# Side-chain swaps in a nanobody against a UPF0102 protein

The target was the UPF0102 protein SAMN04488120_10392 from Gammaproteobacteria, possibly just one domain of it.

Target sequence: MIRGAQAEDAALALLQRRGLELVARNFRCRGGELDLVMLDDDVLVIVEVRARTHPGFAGAAESVDARKRARLVAATQMFLLAYPHHAQRAVRFDLVAYDGNRAEWIQAAFDG

The binder was a 112-residue nanobody.

Starting sequence: EVQLVESGGGLVQAGGSLRLSCVASGITFSDDVRAWYRQPPGNERDWVATIDPRGTFYADSVKGRFTVSRDNAKNTLYLQMNSLEPEDTATYYCWDFQYDIWGQGTLVTVSS

The predicted pose of the binder on its target:
């Protein structure tokens, strides 16, 4: 059983094994929070990490609603203001979803 | 409640130096992101430098000439500007990322 903080550590390790580079983690701003910010070659990848905590919910991969997406987009805009040297990169939003100990990495899980 | 106040601007000849200060009030201690921007007369606001807990980042146009630093005990952000050029003429603003607030700016004029 993976808990929230352990899920972020596991997701980071998974993505690093897949060749992505860490830029930032737990980036907080007034409009939201980014779990992991990674580079996949020239692409800036905003990674949301989710873990299912209650039986009967839809799978963790299905749980990023419109309000959360808007907060992720706003936080990404703030990140790019703080680090404009990343501003020319394409941005992709990924999800790493844990259902128990099983991980599912969904690239381009939603449009920003 | 949260306020940023810049100071240290003025008139200087090309090749000269100035040190800008930005004092924050109403903020508790934090390892947050802070930045300097500038707005040349009649132009949009341009990024100058960012400081976060891990390091400093600079726009190409100021790299090697400007240094951002901070004194957390005095809640103050600094911008040391050396080898000033007429193109550095602008109103300089500090920005606190966590609160998304800007100071009122301090004018720097570099004469040839």
């Amino acid at each position: 059983m993976i808990r929230g903080a352990q899920a972020e550590d596991a997701a980071l390790a998974l993505l690093q094994r897949r060749g992505l580079e860490l830029v930032a983690r737990n980036f907080r701003c007034r409009g939201g929070e980014l779990d992991l910010v990674m580079l996949d070659d020239d692409v800036l990848v905003i990674v949301e990490v989710r873990a299912r905590t209650h039986p009967g919910f839809a799978g963790a991969a299905e749980s990023v609603d419109a309000r959360k997406r808007a907060r992720l987009v706003a936080a990404t805009q703030m990140f790019l203001l703080a680090y404009p040297h990343h501003a020319q990169r394409a941005v992709r939003f990924d999800l790493v979803a844990y259902d128990g100990n099983r991980a599912e990495w969904i690239q381009a899980a939603f449009d920003g | 409640e949260v306020q940023l106040v810049e100071s240290g601007g003025g008139l200087v000849q090309a090749g000269g130096s100035l040190r800008l200060s930005c004092v924050a009030s109403g903020i508790t201690f934090s390892d947050d992101v802070r930045a300097w921007y500038r707005q040349p007369p009649g132009n949009e606001r341009d990024w100058v430098a960012t400081i976060d807990p891990r390091g400093t980042f600079y726009a190409d146009s100021v790299k090697g000439r400007f240094t951002v630093s901070r004194d957390n005990a005095k809640n103050t952000l600094y911008l040391q500007m050396n080898s000033l050029e007429p193109e550095d003429t602008a109103t300089y603003y500090c920005w606190d990322f966590q609160y998304d607030i800007w100071g009122q700016g301090t004018l720097v004029t570099v004469s040839s």

The target site combined strand residues Leu22 and Arg25 to Cys29, helical residues between Met78 and His85, and loop residues Arg30 and Tyr83. Numbering runs sequentially along each chain, without an antibody scheme. All structures and binding changes here were computed, not measured. Each variant was built on, and compared with, the template, meaning the best design up to that point.

## V33W and Y99F

These swaps changed Val33 in CDR1 and Tyr99 in CDR3. The starting design had no reliable pose, so neither had contacts to report. Once both were made, the predicted interaction was greatly strengthened, and this variant became the template.

Trp33 packed against the target's Phe27, while Phe99 only grazed its Arg30. The broad indole probably supplied an anchor, although the two swaps were not tested separately.

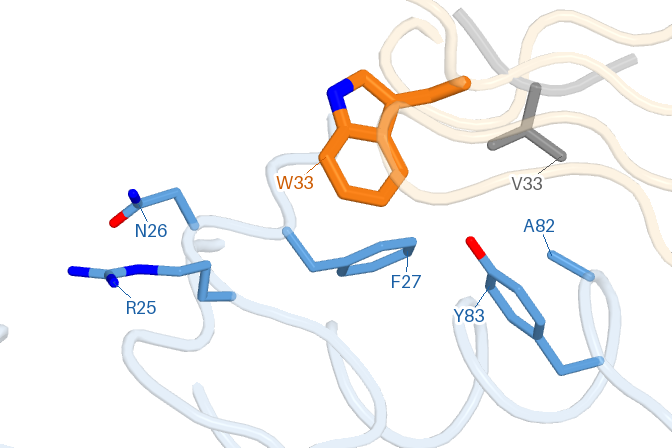
V33W, with the old side chain in gray, the new one in orange and target residues, including Phe27 and Tyr83, in blue. Throughout, dashed lines are the polar contacts of just the one model drawn; only those that persist from model to model count as bonds in the text.

## T50M

Thr50 in CDR2 hydrogen-bonded to the backbone of the target's Ala82 and packed against Ala82 and Tyr83. Were the binder to take on T50M, the predicted result would be a large loss of binding, so the template stood.

The variant had no convincing pose. Methionine is longer and has no hydroxyl, so it probably could not reproduce that close polar contact.

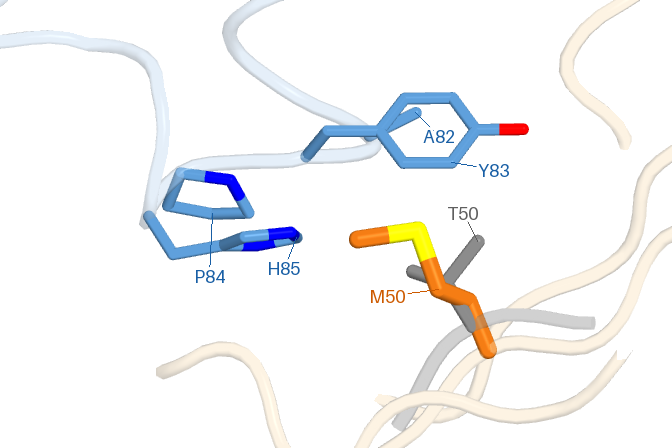
T50M laid onto the template's pose, near target Ala82 and Tyr83.

## F97R

Phe97 in CDR3 lay against the target's Phe27, Ala82 and Tyr83. The modelled interaction of the F97R variant was far weaker than the template's, and the swap was dropped.

No dependable pose emerged. A charge was presumably costly on this hydrophobic patch, particularly with the target's Arg28 nearby.

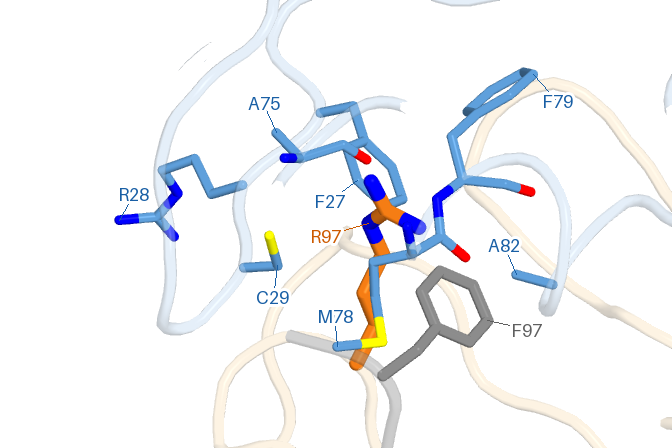
F97R superposed on the template's pose, with target Phe27, Arg28 and Ala82.

## F57D

Phe57 in CDR2 rested on the target's Tyr83 and His85. For F57D, the computed change in binding was a steep decrease, and phenylalanine stayed.

The model could not place this variant with confidence. A short carboxylate, which prefers water, was likely a poor substitute for a ring lying against two other rings.

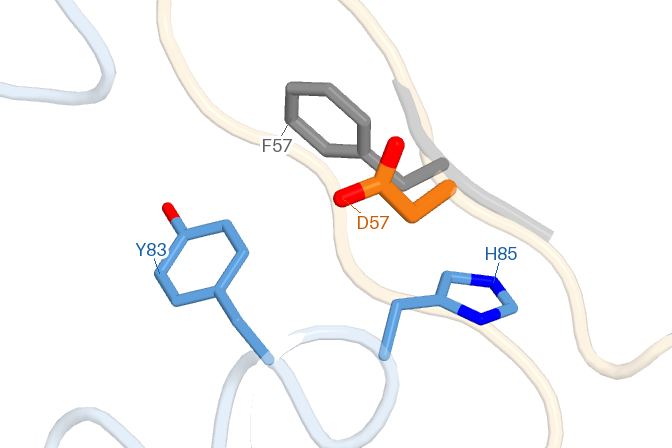
F57D beside target Tyr83 and His85.

## F97V

This swap put a small, branched hydrocarbon in place of Phe97, which touched the target's Phe27, Ala82 and Tyr83. Our model suggested that F97V enhanced recognition, and it became the template.

Val97 touched only Phe27. However, the binder's Trp33 gained packing and a hydrogen bond with the target's Tyr83, while Thr50 lost its contact there. The smaller side chain may have let tryptophan settle in while keeping the patch nonpolar.

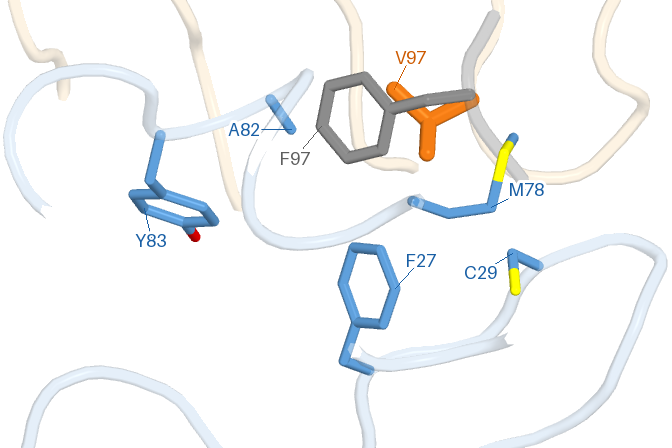
F97V among target Phe27, Ala82 and Tyr83.

## Q98R

Gln98 in CDR3 packed on the target's Arg28 and shared a backbone-to-backbone hydrogen bond with its Arg30. With Q98R in place, the predicted interaction was roughly preserved, and the template was unchanged.

Arg98 brought a positive charge close to Arg28, but the backbone bond survived. That bond needs no particular side chain, which may explain the tolerance.

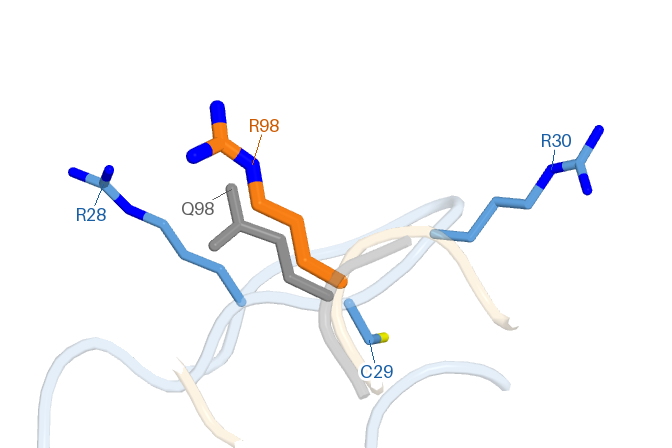
Q98R alongside target Arg28, Cys29 and Arg30.

## F57Y

This swap added a hydroxyl to Phe57, the ring against the target's Tyr83 and His85. Adopting F57Y would, by prediction, leave binding about the same, and it was not carried forward.

Tyr57 kept both contacts. The ring appeared to do the work, with the hydroxyl adding little.

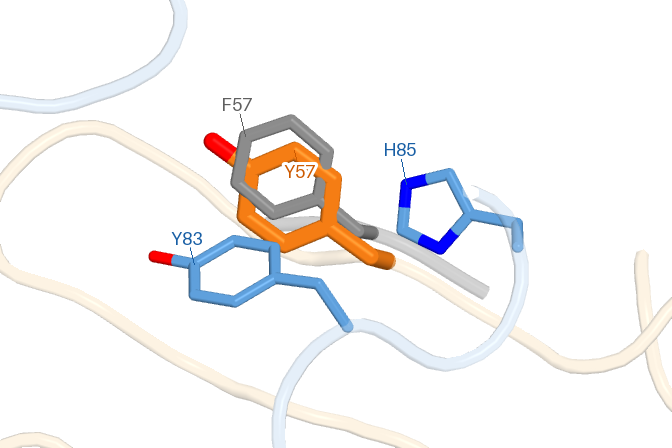
F57Y next to target Tyr83 and His85.

## R54K and D100G

Arg54 in CDR2 packed on the target's Leu22 and hydrogen-bonded to its Val23 backbone, while Asp100 in CDR3 packed on its Met78. The variant's computed interaction lost a great deal of strength, so the template remained.

Lys54 and Gly100 only brushed Leu22 and Met78, respectively, and the hydrogen bond disappeared. The binder's framework Trp47 also left the target's His85. Lysine kept the charge without the flat guanidinium, and glycine removed a side chain altogether; either could have mattered.

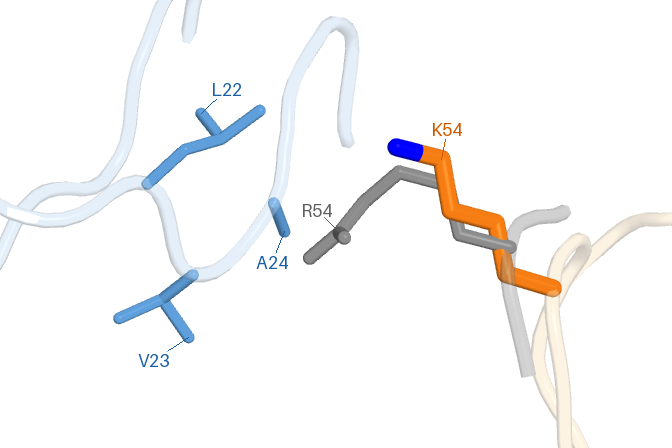
R54K near target Leu22, Val23 and Ala24.

## W33E and Q98Y

Trp33 covered the target's Asn26, Phe27 and Tyr83, hydrogen-bonding to the last, and Gln98 lay along Arg28 and Arg30. The predicted effect of this pair was a decrease in binding, and neither swap was kept.

Glu33 retained only Phe27, whereas Tyr98 spread over Arg28, Cys29 and Arg30 with its backbone bond intact. In the binder, Thr50 regained Tyr83 and Val97 reached Ala82, but Trp47 lost His85. The added packing possibly failed to repay the missing indole.

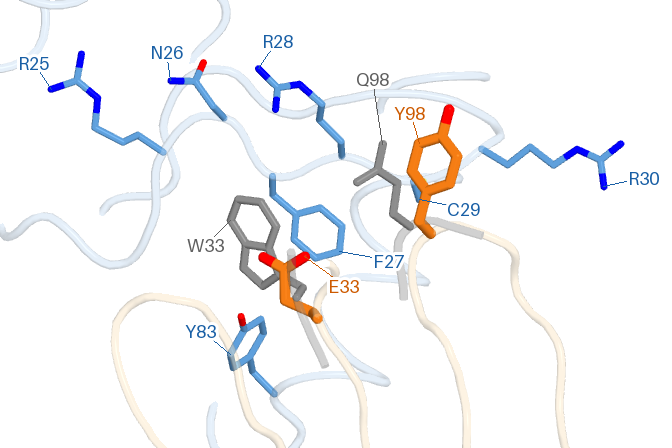
W33E and Q98Y with target Phe27, Arg28, Arg30 and Tyr83.

## W33F, R54H and F57L

These swaps replaced Trp33 on the target's Asn26, Phe27 and Tyr83, Arg54 on Leu22 and Val23, and Phe57 on Tyr83 and His85. The model suggested that together they severely hindered recognition, and the template held.

Phe33 touched Phe27 and Tyr83 but lost Asn26 and, having no donor, the hydrogen bond. His54 made no lasting contact, while Leu57 kept both partners. The contacts pointed toward positions 33 and 54, without separating them.

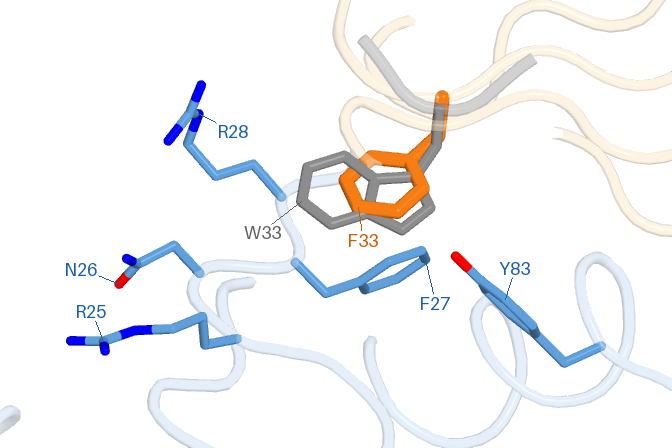
W33F facing target Asn26, Phe27 and Tyr83.

## W33H, R54S and Q98L

Here the outgoing residues were Trp33, bridging the target's Asn26, Phe27 and Tyr83, Arg54 at Leu22 and Val23, and Gln98 at Arg28 and Arg30. Once all three were swapped, the modelled interaction was undermined, and the variant was set aside.

His33 kept Phe27 and Tyr83, hydrogen bond included, but missed Asn26. Ser54 had no stable partner, and Leu98 packed on Arg28 and Cys29 with the backbone bond preserved. The binder's Thr50 recovered Tyr83 as Trp47 lost His85. Shorter reach at 33 and 54 was a plausible cause.

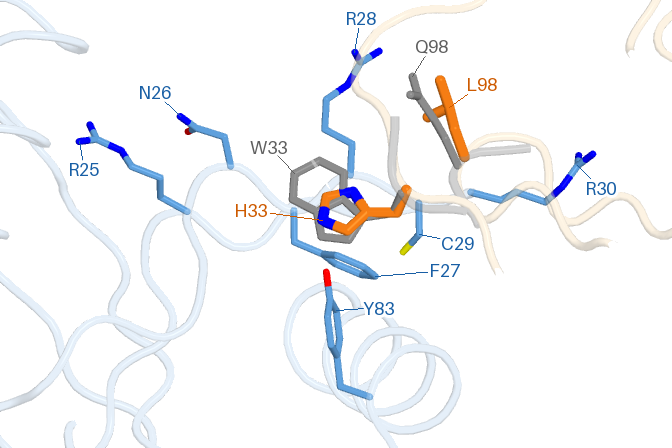
W33H and Q98L with target Phe27, Arg28, Cys29 and Tyr83.

## R34H, Q98R and F99Y

Arg34 in CDR1 had no consistent target contact, Gln98 met the target's Arg28 and Arg30, and Phe99 grazed Arg30. Taking on all three swaps was expected to improve binding, and this variant became the template.

His34 still had no regular partner, Arg98 sat near Arg28 with the backbone bond intact, and the restored Tyr99 only grazed Arg30. These contacts did not explain the gain. Q98R alone had been neutral, which suggested a role for the other swaps or the combination.

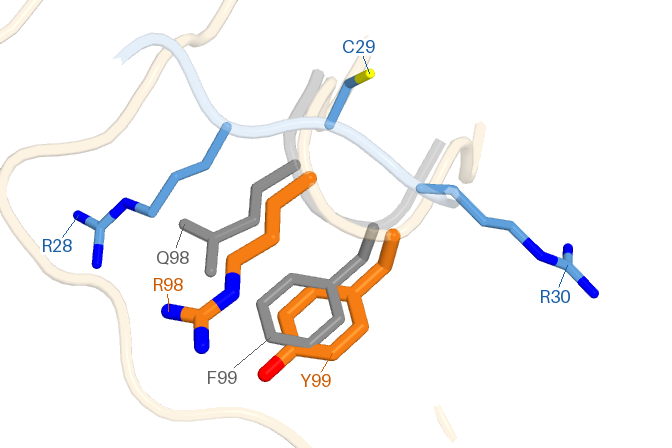
Q98R and F99Y beside target Arg28, Cys29 and Arg30.

## D32S, R54F and D100E

In this template, Asp32 in CDR1 had no steady partner, Arg54 only skimmed the target's Leu22, and Asp100 packed on its Arg30 and Met78. The variant's predicted interaction fell far below the template's, and the swaps were discarded.

Ser32 remained unengaged, Phe54 lay on the target's Arg25, and Glu100 kept Met78 but lost Arg30. Aspartate's shorter length may have suited that spot, though removing charges at 32 and 54 could also have contributed.

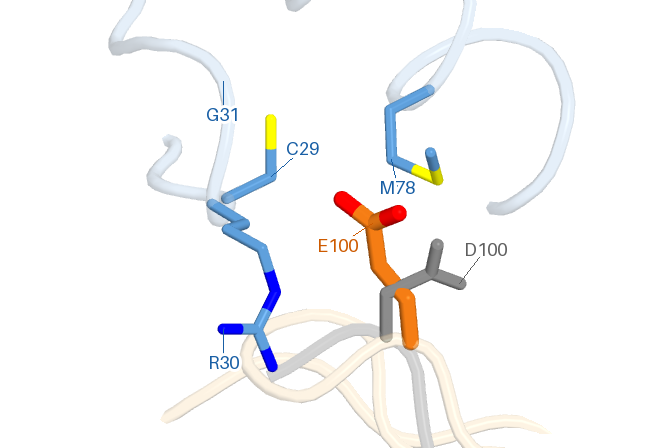
D100E near target Arg30 and Met78.

## V97D

Val97 packed against the target's Phe27. The calculated change for V97D was a large decrease in binding, so valine was retained.

No credible pose remained. Aspartate is close to valine in size, so its charge was the likely problem. With arginine also disfavored, this patch seemed to reject either sign.

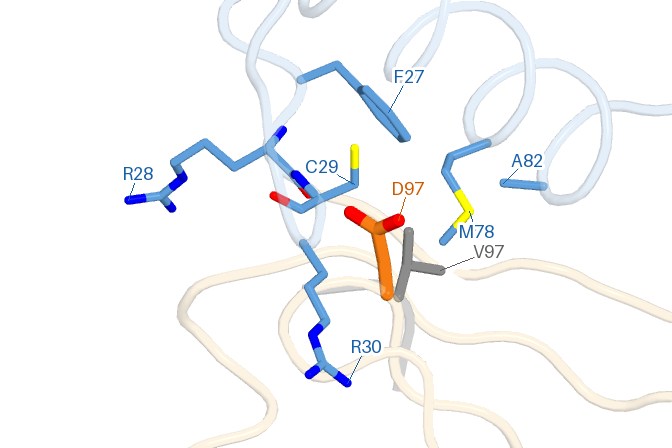
V97D overlaid on the template's pose, near target Phe27, Met78 and Ala82.

## T50P

Thr50 still packed on the target's Ala82 and hydrogen-bonded to its backbone. Our model indicated that T50P badly impaired recognition, and the template stood.

The pose became uncertain. Proline, like methionine, lacks the hydroxyl, and it may also have distorted the binder's strand.

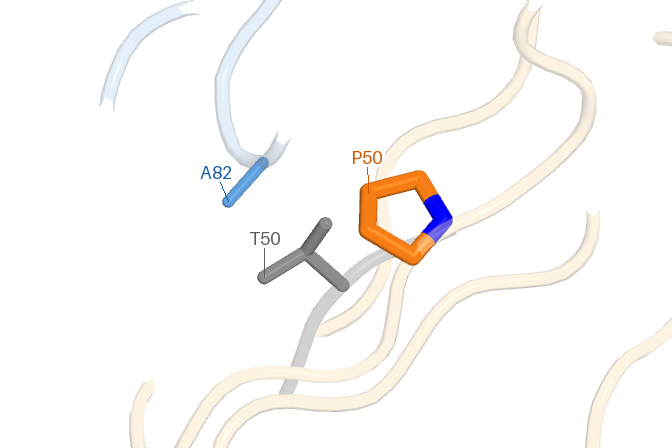
T50P beside target Ala82.

## D52S, F57L and V97L

Asp52 in CDR2 packed on and hydrogen-bonded to the target's Tyr83, Phe57 touched Tyr83 and His85, and Val97 touched Phe27. With these swaps made, the predicted interaction was sharply weakened, and none was kept.

There was no trustworthy pose to inspect. Two partners of Tyr83 had changed at once, and leucine may have crowded position 97, but no single swap could be blamed.

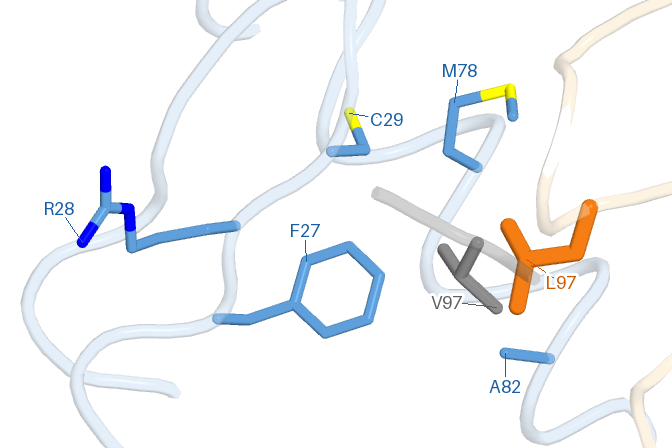
V97L among target Phe27, Met78 and Ala82.

## D52M and F57W

This pair replaced Asp52, hydrogen-bonded to the target's Tyr83, and Phe57, packed on Tyr83 and His85. Were the binder to take on both, the model predicted a loss of binding, so the template was kept.

Met52 only glanced off the target's Val23, and Trp57 held Tyr83 but not His85. The binder's Trp33 picked up Ala24, Phe79 and Ala82, while losing Asn26 and its bond to Tyr83. The new packing apparently could not replace both hydrogen bonds to that tyrosine.

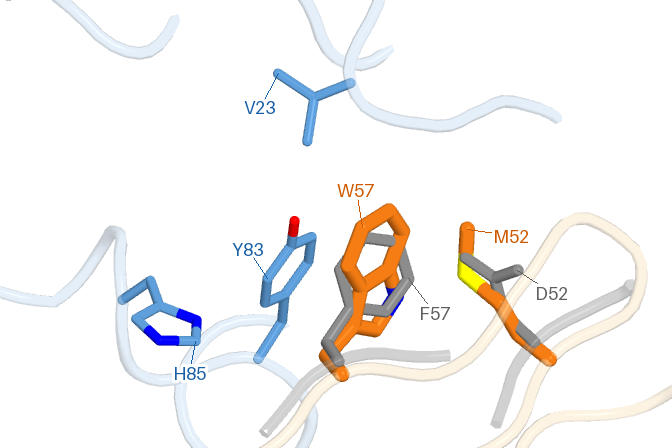
F57W and D52M with target Val23, Tyr83 and His85.

## The final design

The best design overall came from the R34H, Q98R and F99Y variant. With position 99 back to tyrosine, it differed from the start by V33W, R34H, F97V and Q98R. Its predicted binding was far better than the start's, though the interface was modelled with only moderate confidence.

Final sequence: EVQLVESGGGLVQAGGSLRLSCVASGITFSDDWHAWYRQPPGNERDWVATIDPRGTFYADSVKGRFTVSRDNAKNTLYLQMNSLEPEDTATYYCWDVRYDIWGQGTLVTVSS

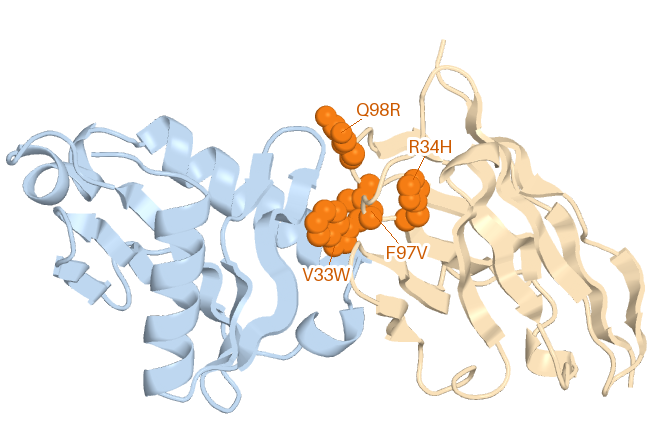
The final complex, with the target in pale blue, the binder in pale orange and side chains that differ from the start as orange spheres.

## What this target wants

The predictions favored a binder that engaged the target's Phe27 and Tyr83 together. Trp33 spanned both and hydrogen-bonded to Tyr83; its replacements fared worse, though always alongside other swaps. Position 97 did best with small, nonpolar valine, position 50 with threonine bonded to the target's Ala82 backbone, and position 57 with phenylalanine or tyrosine. Asp52 supplied another hydrogen bond to Tyr83.

Around that core, the binder's Trp95 packed on Met78, Leu81 and Ala82, Trp47 on Pro84, and Tyr37 bonded to the Leu81 backbone, although none was varied. Position 98 bonded to the target's Arg30 through its backbone and accepted glutamine or arginine. Arg54 and Asp100 looked worth keeping, on evidence from combined swaps only.

The predictions argued most clearly against a charge at 97, aspartate at 57, and methionine or proline at 50.